Shaping a helical minibinder against a polyketide cyclase/dehydrase

An arginine stands out on one helix of this polyketide cyclase/dehydrase, a long, charged side chain just beyond a greasy run of leucines, valines and isoleucine. Nearby strands and loops complete the site.

The target sequence: MNTVTVSRTVDASPETVRDAMRDIEPFVRSAGFDAVAVDGETVRVANDVDPASVELTLELVEDPDADLAYEQREGIFESMRTEYAVTSTADGSEVTAATTFALDVALVGDLLDATVIERQRRAELSAQFDWLEGRCESDGRGEGST

The starting binder, 63 residues long: KKISKSKRKKIERILEIIRELREAIKKLDKKIKNKGGNEKAKKILEYLKAALYLDVKQLEALL

The predicted pose of the binder on its target:
Amino acid sequence: MNTVTVSRTVDASPETVRDAMRDIEPFVRSAGFDAVAVDGETVRVANDVDPASVELTLELVEDPDADLAYEQREGIFESMRTEYAVTSTADGSEVTAATTFALDVALVGDLLDATVIERQRRAELSAQFDWLEGRCESDGRGEGST
Amino acid sequence: KKISKSKRKKIERILEIIRELREAIKKLDKKIKNKGGNEKAKKILEYLKAALYLDVKQLEALL
């Protein structure tokens, strides 16, 4: 069981950040998926890359301590849960993501440094936060006076 | 074309991950061929290959 945590300050109100995160499809896609489909509380993600094909099914879950949370319902992990929380700062917001996952690295852990998977997961979360920053800054500028 | 400092750091991070993924894929593929793999090991190999392709695509988008 491994946990990766990433935090980022965003120059936008917590409500603006939460609204951007509610746009689930582009937010999840920004982690690096080519295809994202949202159907109620189910999020299907896929990469159709030659020669590999990866599919995961995520379920959006309610968590009183998180602004957005989802778990793997079906996919390559033995278990996986990601939680996002937005808190207020003096100048805007701080977004924190924590992803907890299990892969059976006992089969490959002696040959693989388990940190490779952790670094990949961290890169995915960082990319989501890069998207979030761009979305929130664009919304602020794009919401110019009428 | 000049690349900003922020964009260069993103590229460097992605390149390092790509390098590590390629090494991990090579090691796991060799283990599976030599000793036979179970279904879980083969699924992990597919994950690593897909992650590598995604990271290469992300790198291309930054260039």
């Amino acid at each position: 069981m491994n946990t990766v945590t990433v935090s980022r300050t965003v120059d936008a109100s917590p409500e603006t950040v939460r609204d951007a995160m509610r746009d689930i499809e582009p937010f999840v896609r920004s982690a690096g998926f080519d295809a994202v489909a949202v159907d109620g509380e189910t999020v299907r993600v896929a990469n159709d890359v030659d020669p590999a094909s990866v599919e995961l099914t995520l379920e959006l879950v309610e968590d009183p301590d998180a602004d957005l949370a989802y778990e793997q319902r079906e996919g390559i992990f033995e278990s996986m849960r990601t939680e996002y929380a937005v808190t207020s700062t003096a100048d805007g917001s701080e977004v924190t993501a924590a992803t907890t996952f299990a892969l059976d690295v006992a089969l490959v852990g002696d040959l693989l440094d388990a940190t490779v998977i952790e670094r990949q997961r961290r890169a995915e979360l960082s990319a989501q936060f890069d998207w979030l920053e761009g979305r929130c800054e664009s919304d602020g500028r794009g919401e110019g006076s009428t | 074309k000049k690349i900003s400092k922020s964009k260069r750091k993103k590229i460097e991070r992605i390149l390092e991950i790509i390098r590590e993924l390629r090494e991990a894929i090579k090691k796991l593929d060799k283990k599976i061929k030599n000793k036979g793999g179970n279904e879980k090991a083969k699924k992990i190999l597919e994950y690593l290959k897909a992650a590598l392709y995604l990271d290469v695509k992300q790198l291309e988008a930054l260039l």

All structures and binding changes here were predicted by computation, and none was observed experimentally. Each trial edited the baseline, meaning the best design so far, and was compared with it.

Trial 1 made L21->I in the binder's first helix and L48->N in its second. The starting design could not be placed reliably on the target, so neither leucine had known partners. By the model's reckoning, the variant was a weaker binder, and it was dropped. It too lacked a dependable pose, leaving no contacts to explain the result.

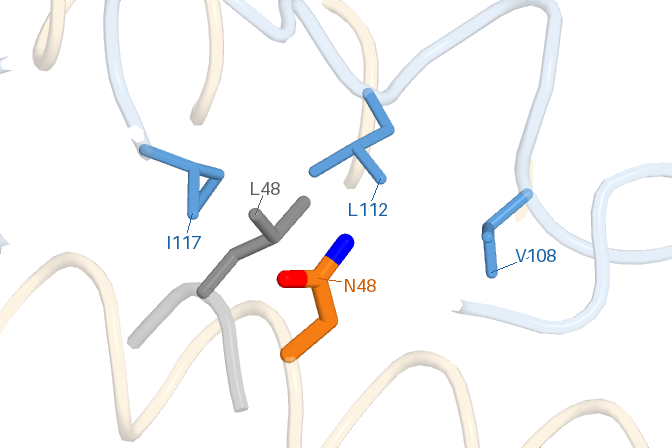
L48->N near target V108, L112 and I117, with the old binder laid onto the new pose, the old side chain gray, the new one orange and target residues blue. These views use one predicted model apiece and draw its polar contacts as dashes; the description keeps to bonds found in a majority of the models.

Trial 2 tried R13->E in the first helix and A41->I in the second, again with no known contacts to start from. The predicted hold on the target tightened, and this became the baseline. A pose emerged in which I41 lay against target L107, while E13 found no steady partner. The larger hydrophobic side chain may have helped seat the binder, though the edits were not separated.

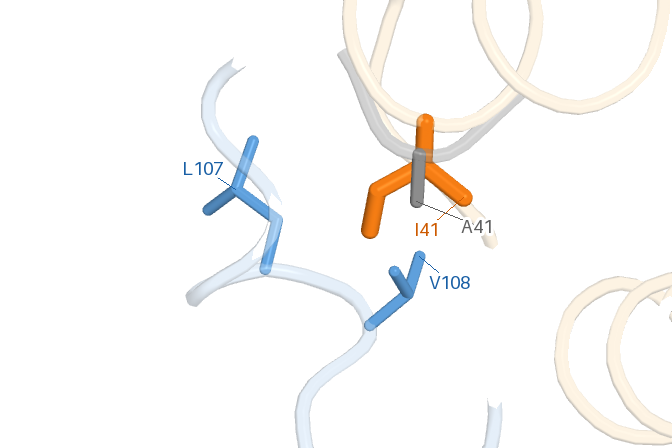
A41->I beside target L107 and V108.

Trial 3 combined I17->N, L21->F and K43->E. The old residues had rested on target R119, V116 and I76, respectively. The variant was predicted to be a worse binder and was discarded. The pose became uncertain again, and with three contacts altered at once, no single edit could be blamed.

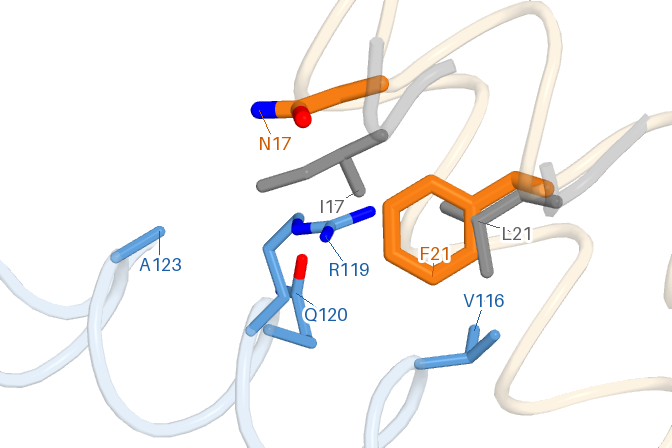
I17->N and L21->F with target V116, R119, Q120 and A123.

Trial 4 made E20->M and L54->N. E20 had touched target V116 and formed a salt bridge with R119, but sat close to the like charge of D113. L54, in the second helix, lay on target G32. The model rated this a stronger binder, and both edits were kept. M20 covered target T115, V116 and R119, while N54 hydrogen-bonded to the G32 backbone and to target N47. Relief of charge repulsion and the new polar contacts could both have contributed.

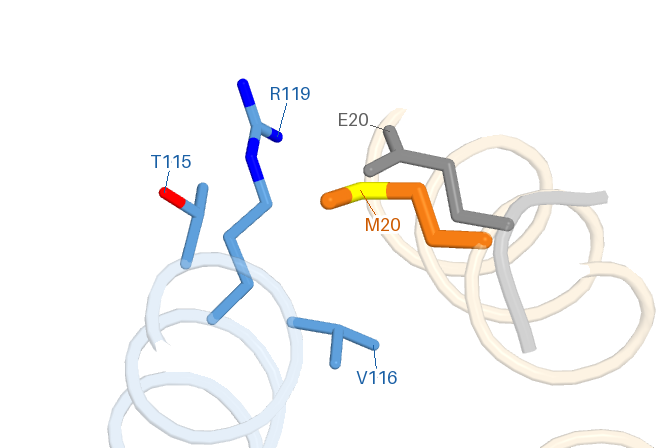
E20->M against target T115, V116 and R119.

Trial 5 tried E13->I and M20->F. In the baseline, E13 now formed a salt bridge with target R119, and M20 spanned T115, V116 and R119. The computed hold was far looser, so the baseline stood. No reliable pose remained. Perhaps a rigid ring could not follow the surface as flexible methionine did, although the charge pair was removed too.

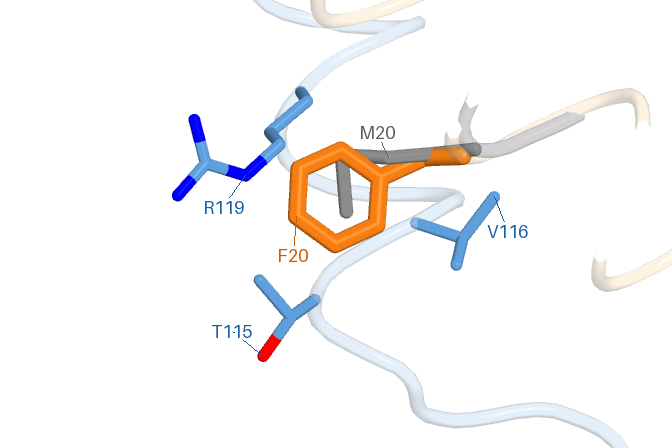
M20->F with target T115, V116 and R119.

Trial 6 paired K31->H with E46->V. K31, in the first helix, leaned on target L111, and E46, in the second, only grazed A52 and S53. The result was a better predicted binder and the new baseline. H31 stayed on L111, and V46 settled against target A52, S53 and V54. Binder Y47 also reached target I117, though N54 lost its backbone hydrogen bond. Valine plausibly suited this small, uncharged patch better than a carboxylate.

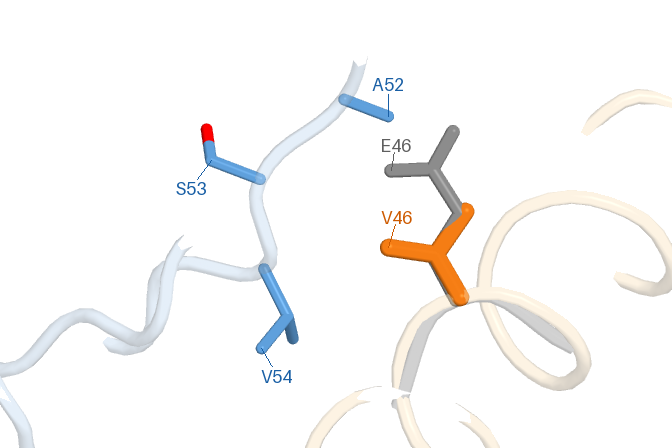
E46->V beside target A52, S53 and V54.

Trial 7 made E16->D, I17->N and V46->I. E16 had brushed target R119, I17 had packed against it, and V46 covered A52, S53 and V54. By the model's estimate, the variant bound about as well as the baseline, which was retained. D16 and I46 kept their predecessors' contacts, and N17 hydrogen-bonded to target Q120. Binder Y47 gained a hydrogen bond to target E124 but left I117, so gains and losses may have cancelled.

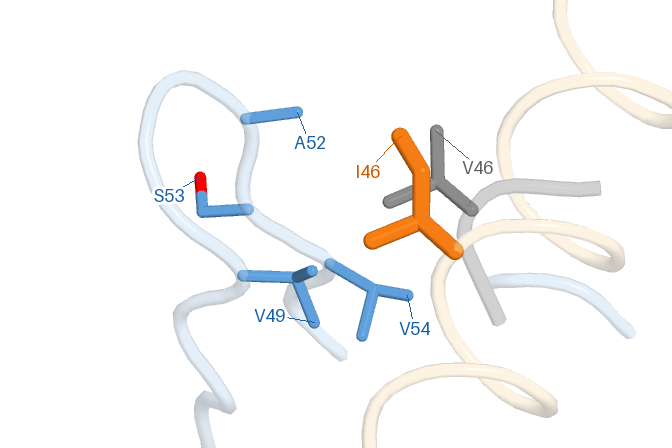
V46->I with target V49, A52, S53 and V54.

Trial 8 tried E13->A, at the salt bridge to target R119, and H31->W, at the contact with L111. The modelled hold loosened, and the edits were dropped. A13 had no steady partner, and binder D55 lost a hydrogen bond to target Q120. Tryptophan still reached only L111, so its extra bulk apparently did little to offset those losses.

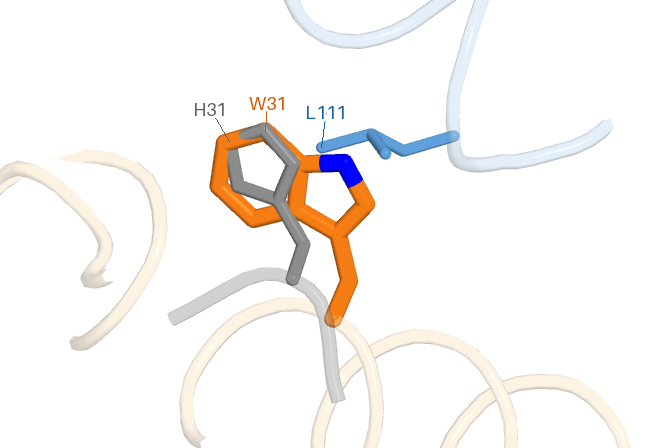
H31->W next to target L111.

Trial 9 made A24->D and Y47->H. A24, in the first helix, just skimmed target L111 and L112, whereas Y47, in the second, packed against V54, I76 and I117. The prediction was a worse binder, and neither edit was kept. D24 pressed on L112, and H47 held V54 and I76 but lost I117. A charge against leucine and a smaller, more polar ring were both plausible costs.

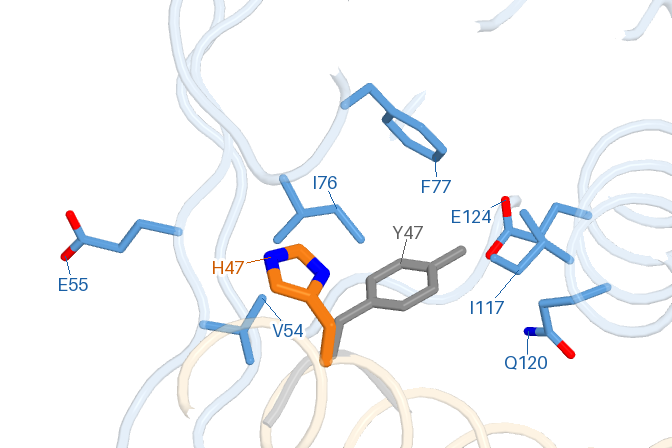
Y47->H among target V54, I76, F77, I117, Q120 and E124.

Trial 10 combined K40->F and Y47->Q in the second helix. K40 had lain along target L107, and Y47 on V54, I76 and I117. The model judged this a far weaker binder, and it was discarded. It had no dependable pose. Glutamine probably could not replace the ring's broad nonpolar face, but F40 may have shared responsibility.

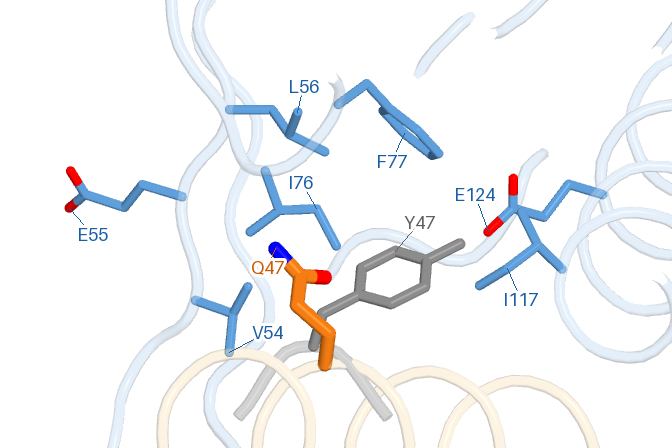
Y47->Q with target V54, I76, F77, I117 and E124.

Trial 11 made E13->L, L48->F and D55->E. The old residues supplied, in order, the salt bridge to target R119, packing on L112 and a hydrogen bond to Q120. The predicted hold was neither appreciably tighter nor looser, so the baseline stayed. F48 reached both L112 and I117, while L13 had no stable contact and E55 merely brushed Q120 and A123. Added packing may have balanced the polar losses, and the salt bridge did not seem indispensable.

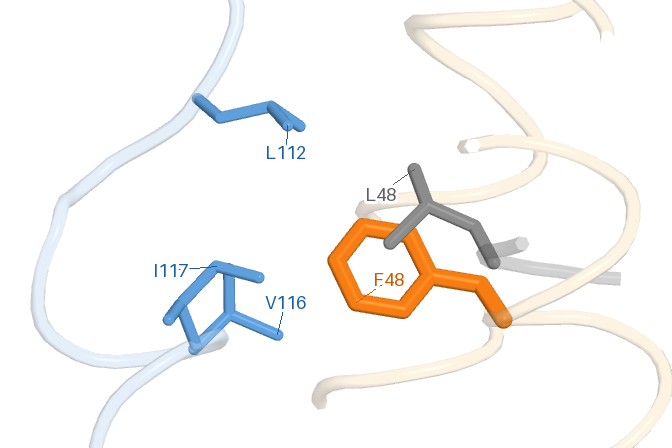
L48->F beside target L112, V116 and I117.

Trial 12 tried K10->R and Y47->F. K10, in the first helix, paired with target D130, and Y47 sat on V54, I76 and I117. The variant was computed to be about as good a binder as the baseline and was not adopted. R10 kept the salt bridge and touched target S126, but approached the like charge of target R8. F47 packed on I76, F77 and I117, suggesting that the ring mattered more than the hydroxyl.

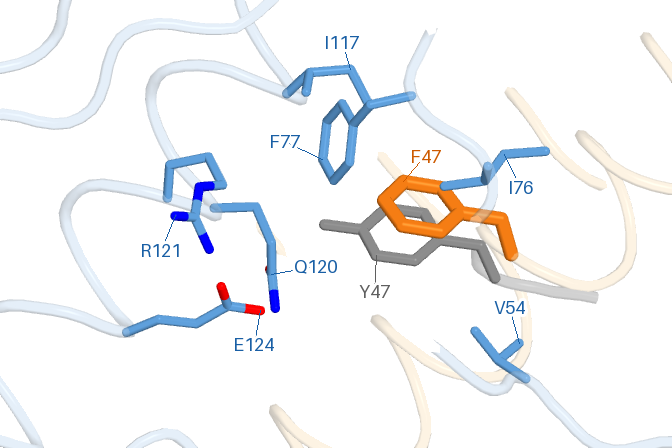
Y47->F among target V54, I76, F77, I117, Q120 and E124.

Trial 13 made Y47->L and K49->V. Y47 had its partners in target V54, I76 and I117, and binder K49 leaned on target V49. By the model's reckoning, binding was far weaker, and the edits were dropped. The new valine preserved the lysine's contact, but L47 retained only I76. That pointed to position 47, where hydrophobicity without an aromatic ring's reach seemed insufficient.

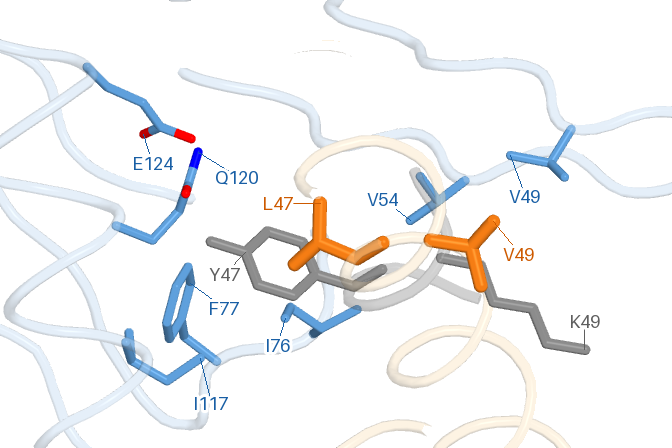
Y47->L and K49->V with target V49, V54, I76, F77 and I117.

Trial 14 tried E16->Q and H31->Q, where the old residues grazed target R119 and rested on L111, respectively. The expected hold was looser, and the baseline stood. Yet Q16 hydrogen-bonded to R119, Q31 stayed on L111, and binder N54 regained its bond to the target's G32 backbone. The contacts did not explain the decline.

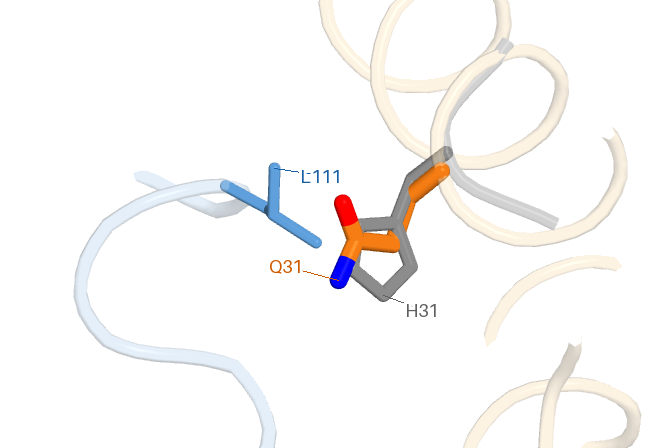
H31->Q next to target L111.

Trial 15 combined I17->N, K40->L and L45->V. I17 had packed on target R119 and K40 on L107, while L45 had no steady partner. The variant was predicted to be a better binder, and all three edits were carried forward. N17 hydrogen-bonded to R119, L40 gathered target I76, L107 and V108, and V45 still made no regular contact. Leucine fitted that greasy cluster well, a plausible source of the gain, though no variant isolated it.

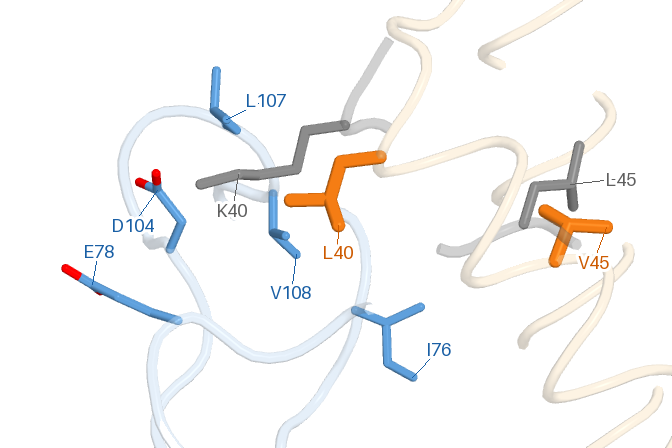
K40->L and L45->V with target I76, L107 and V108.

Trial 16 made L21->F and Y53->I. L21 by now only skimmed target V116 and Q120, and Y53, in the second helix, had no lasting contact. The model scored this a stronger binder, and it became the baseline. F21 spread over target V116, R119 and Q120, I53 met target V49, and binder Y47 packed on I117. Both edits seemed to fill loosely covered surface. F21 and N17 had also appeared in the weaker variant of trial 3, so the accompanying K43->E or the earlier background probably mattered there.

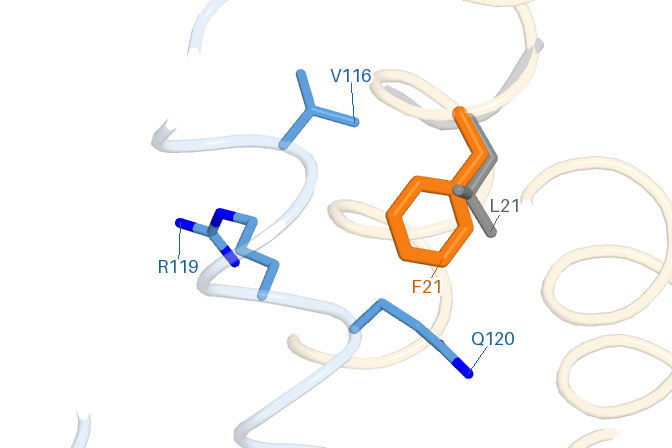
L21->F against target V116, R119 and Q120.

That design was the best overall, with a confidently modelled interface and far better predicted binding than the start.

Its sequence: KKISKSKRKKIEEILENIRMFREAIKKLDKHIKNKGGNELIKKIVVYLKAALINDVKQLEALL

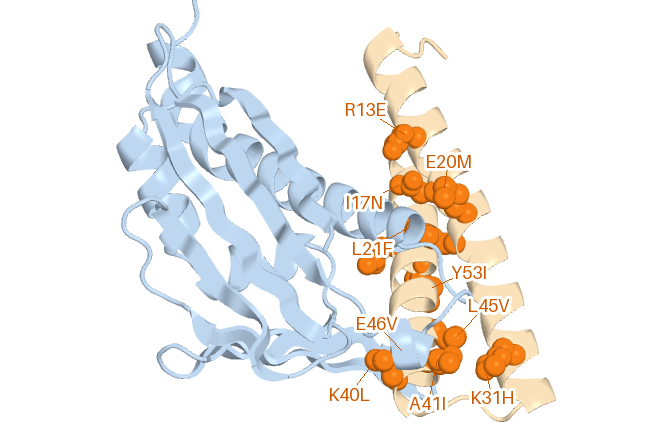
The whole final complex, with the target pale blue, the binder pale orange and side chains that differ from the start as orange spheres.

For this target, the predictions favor a broad nonpolar face across both binder helices. Position 47 wants tyrosine or phenylalanine against target I76 and I117, and the final tyrosine also hydrogen-bonded to E124. Aliphatic residues at binder 40, 41 and 44 cover target I76, L107, L111 and L112, while V46 and I53 suit the strand patch around target V49. On the first helix, M20, F21 and A24 enclose target V116, and L28 and H31 rest on L111.

The favored polar contacts border that face: binder K10 with target D130, N17 with R119, and K27, N38 and N54 with the backbones of target D110, L107 and G32. The predictions discourage histidine, glutamine or leucine at binder 47 and, more tentatively, phenylalanine at 20, aspartate at 24, and tryptophan or glutamine at 31. Each was tried only alongside other edits, so these are leanings rather than rules.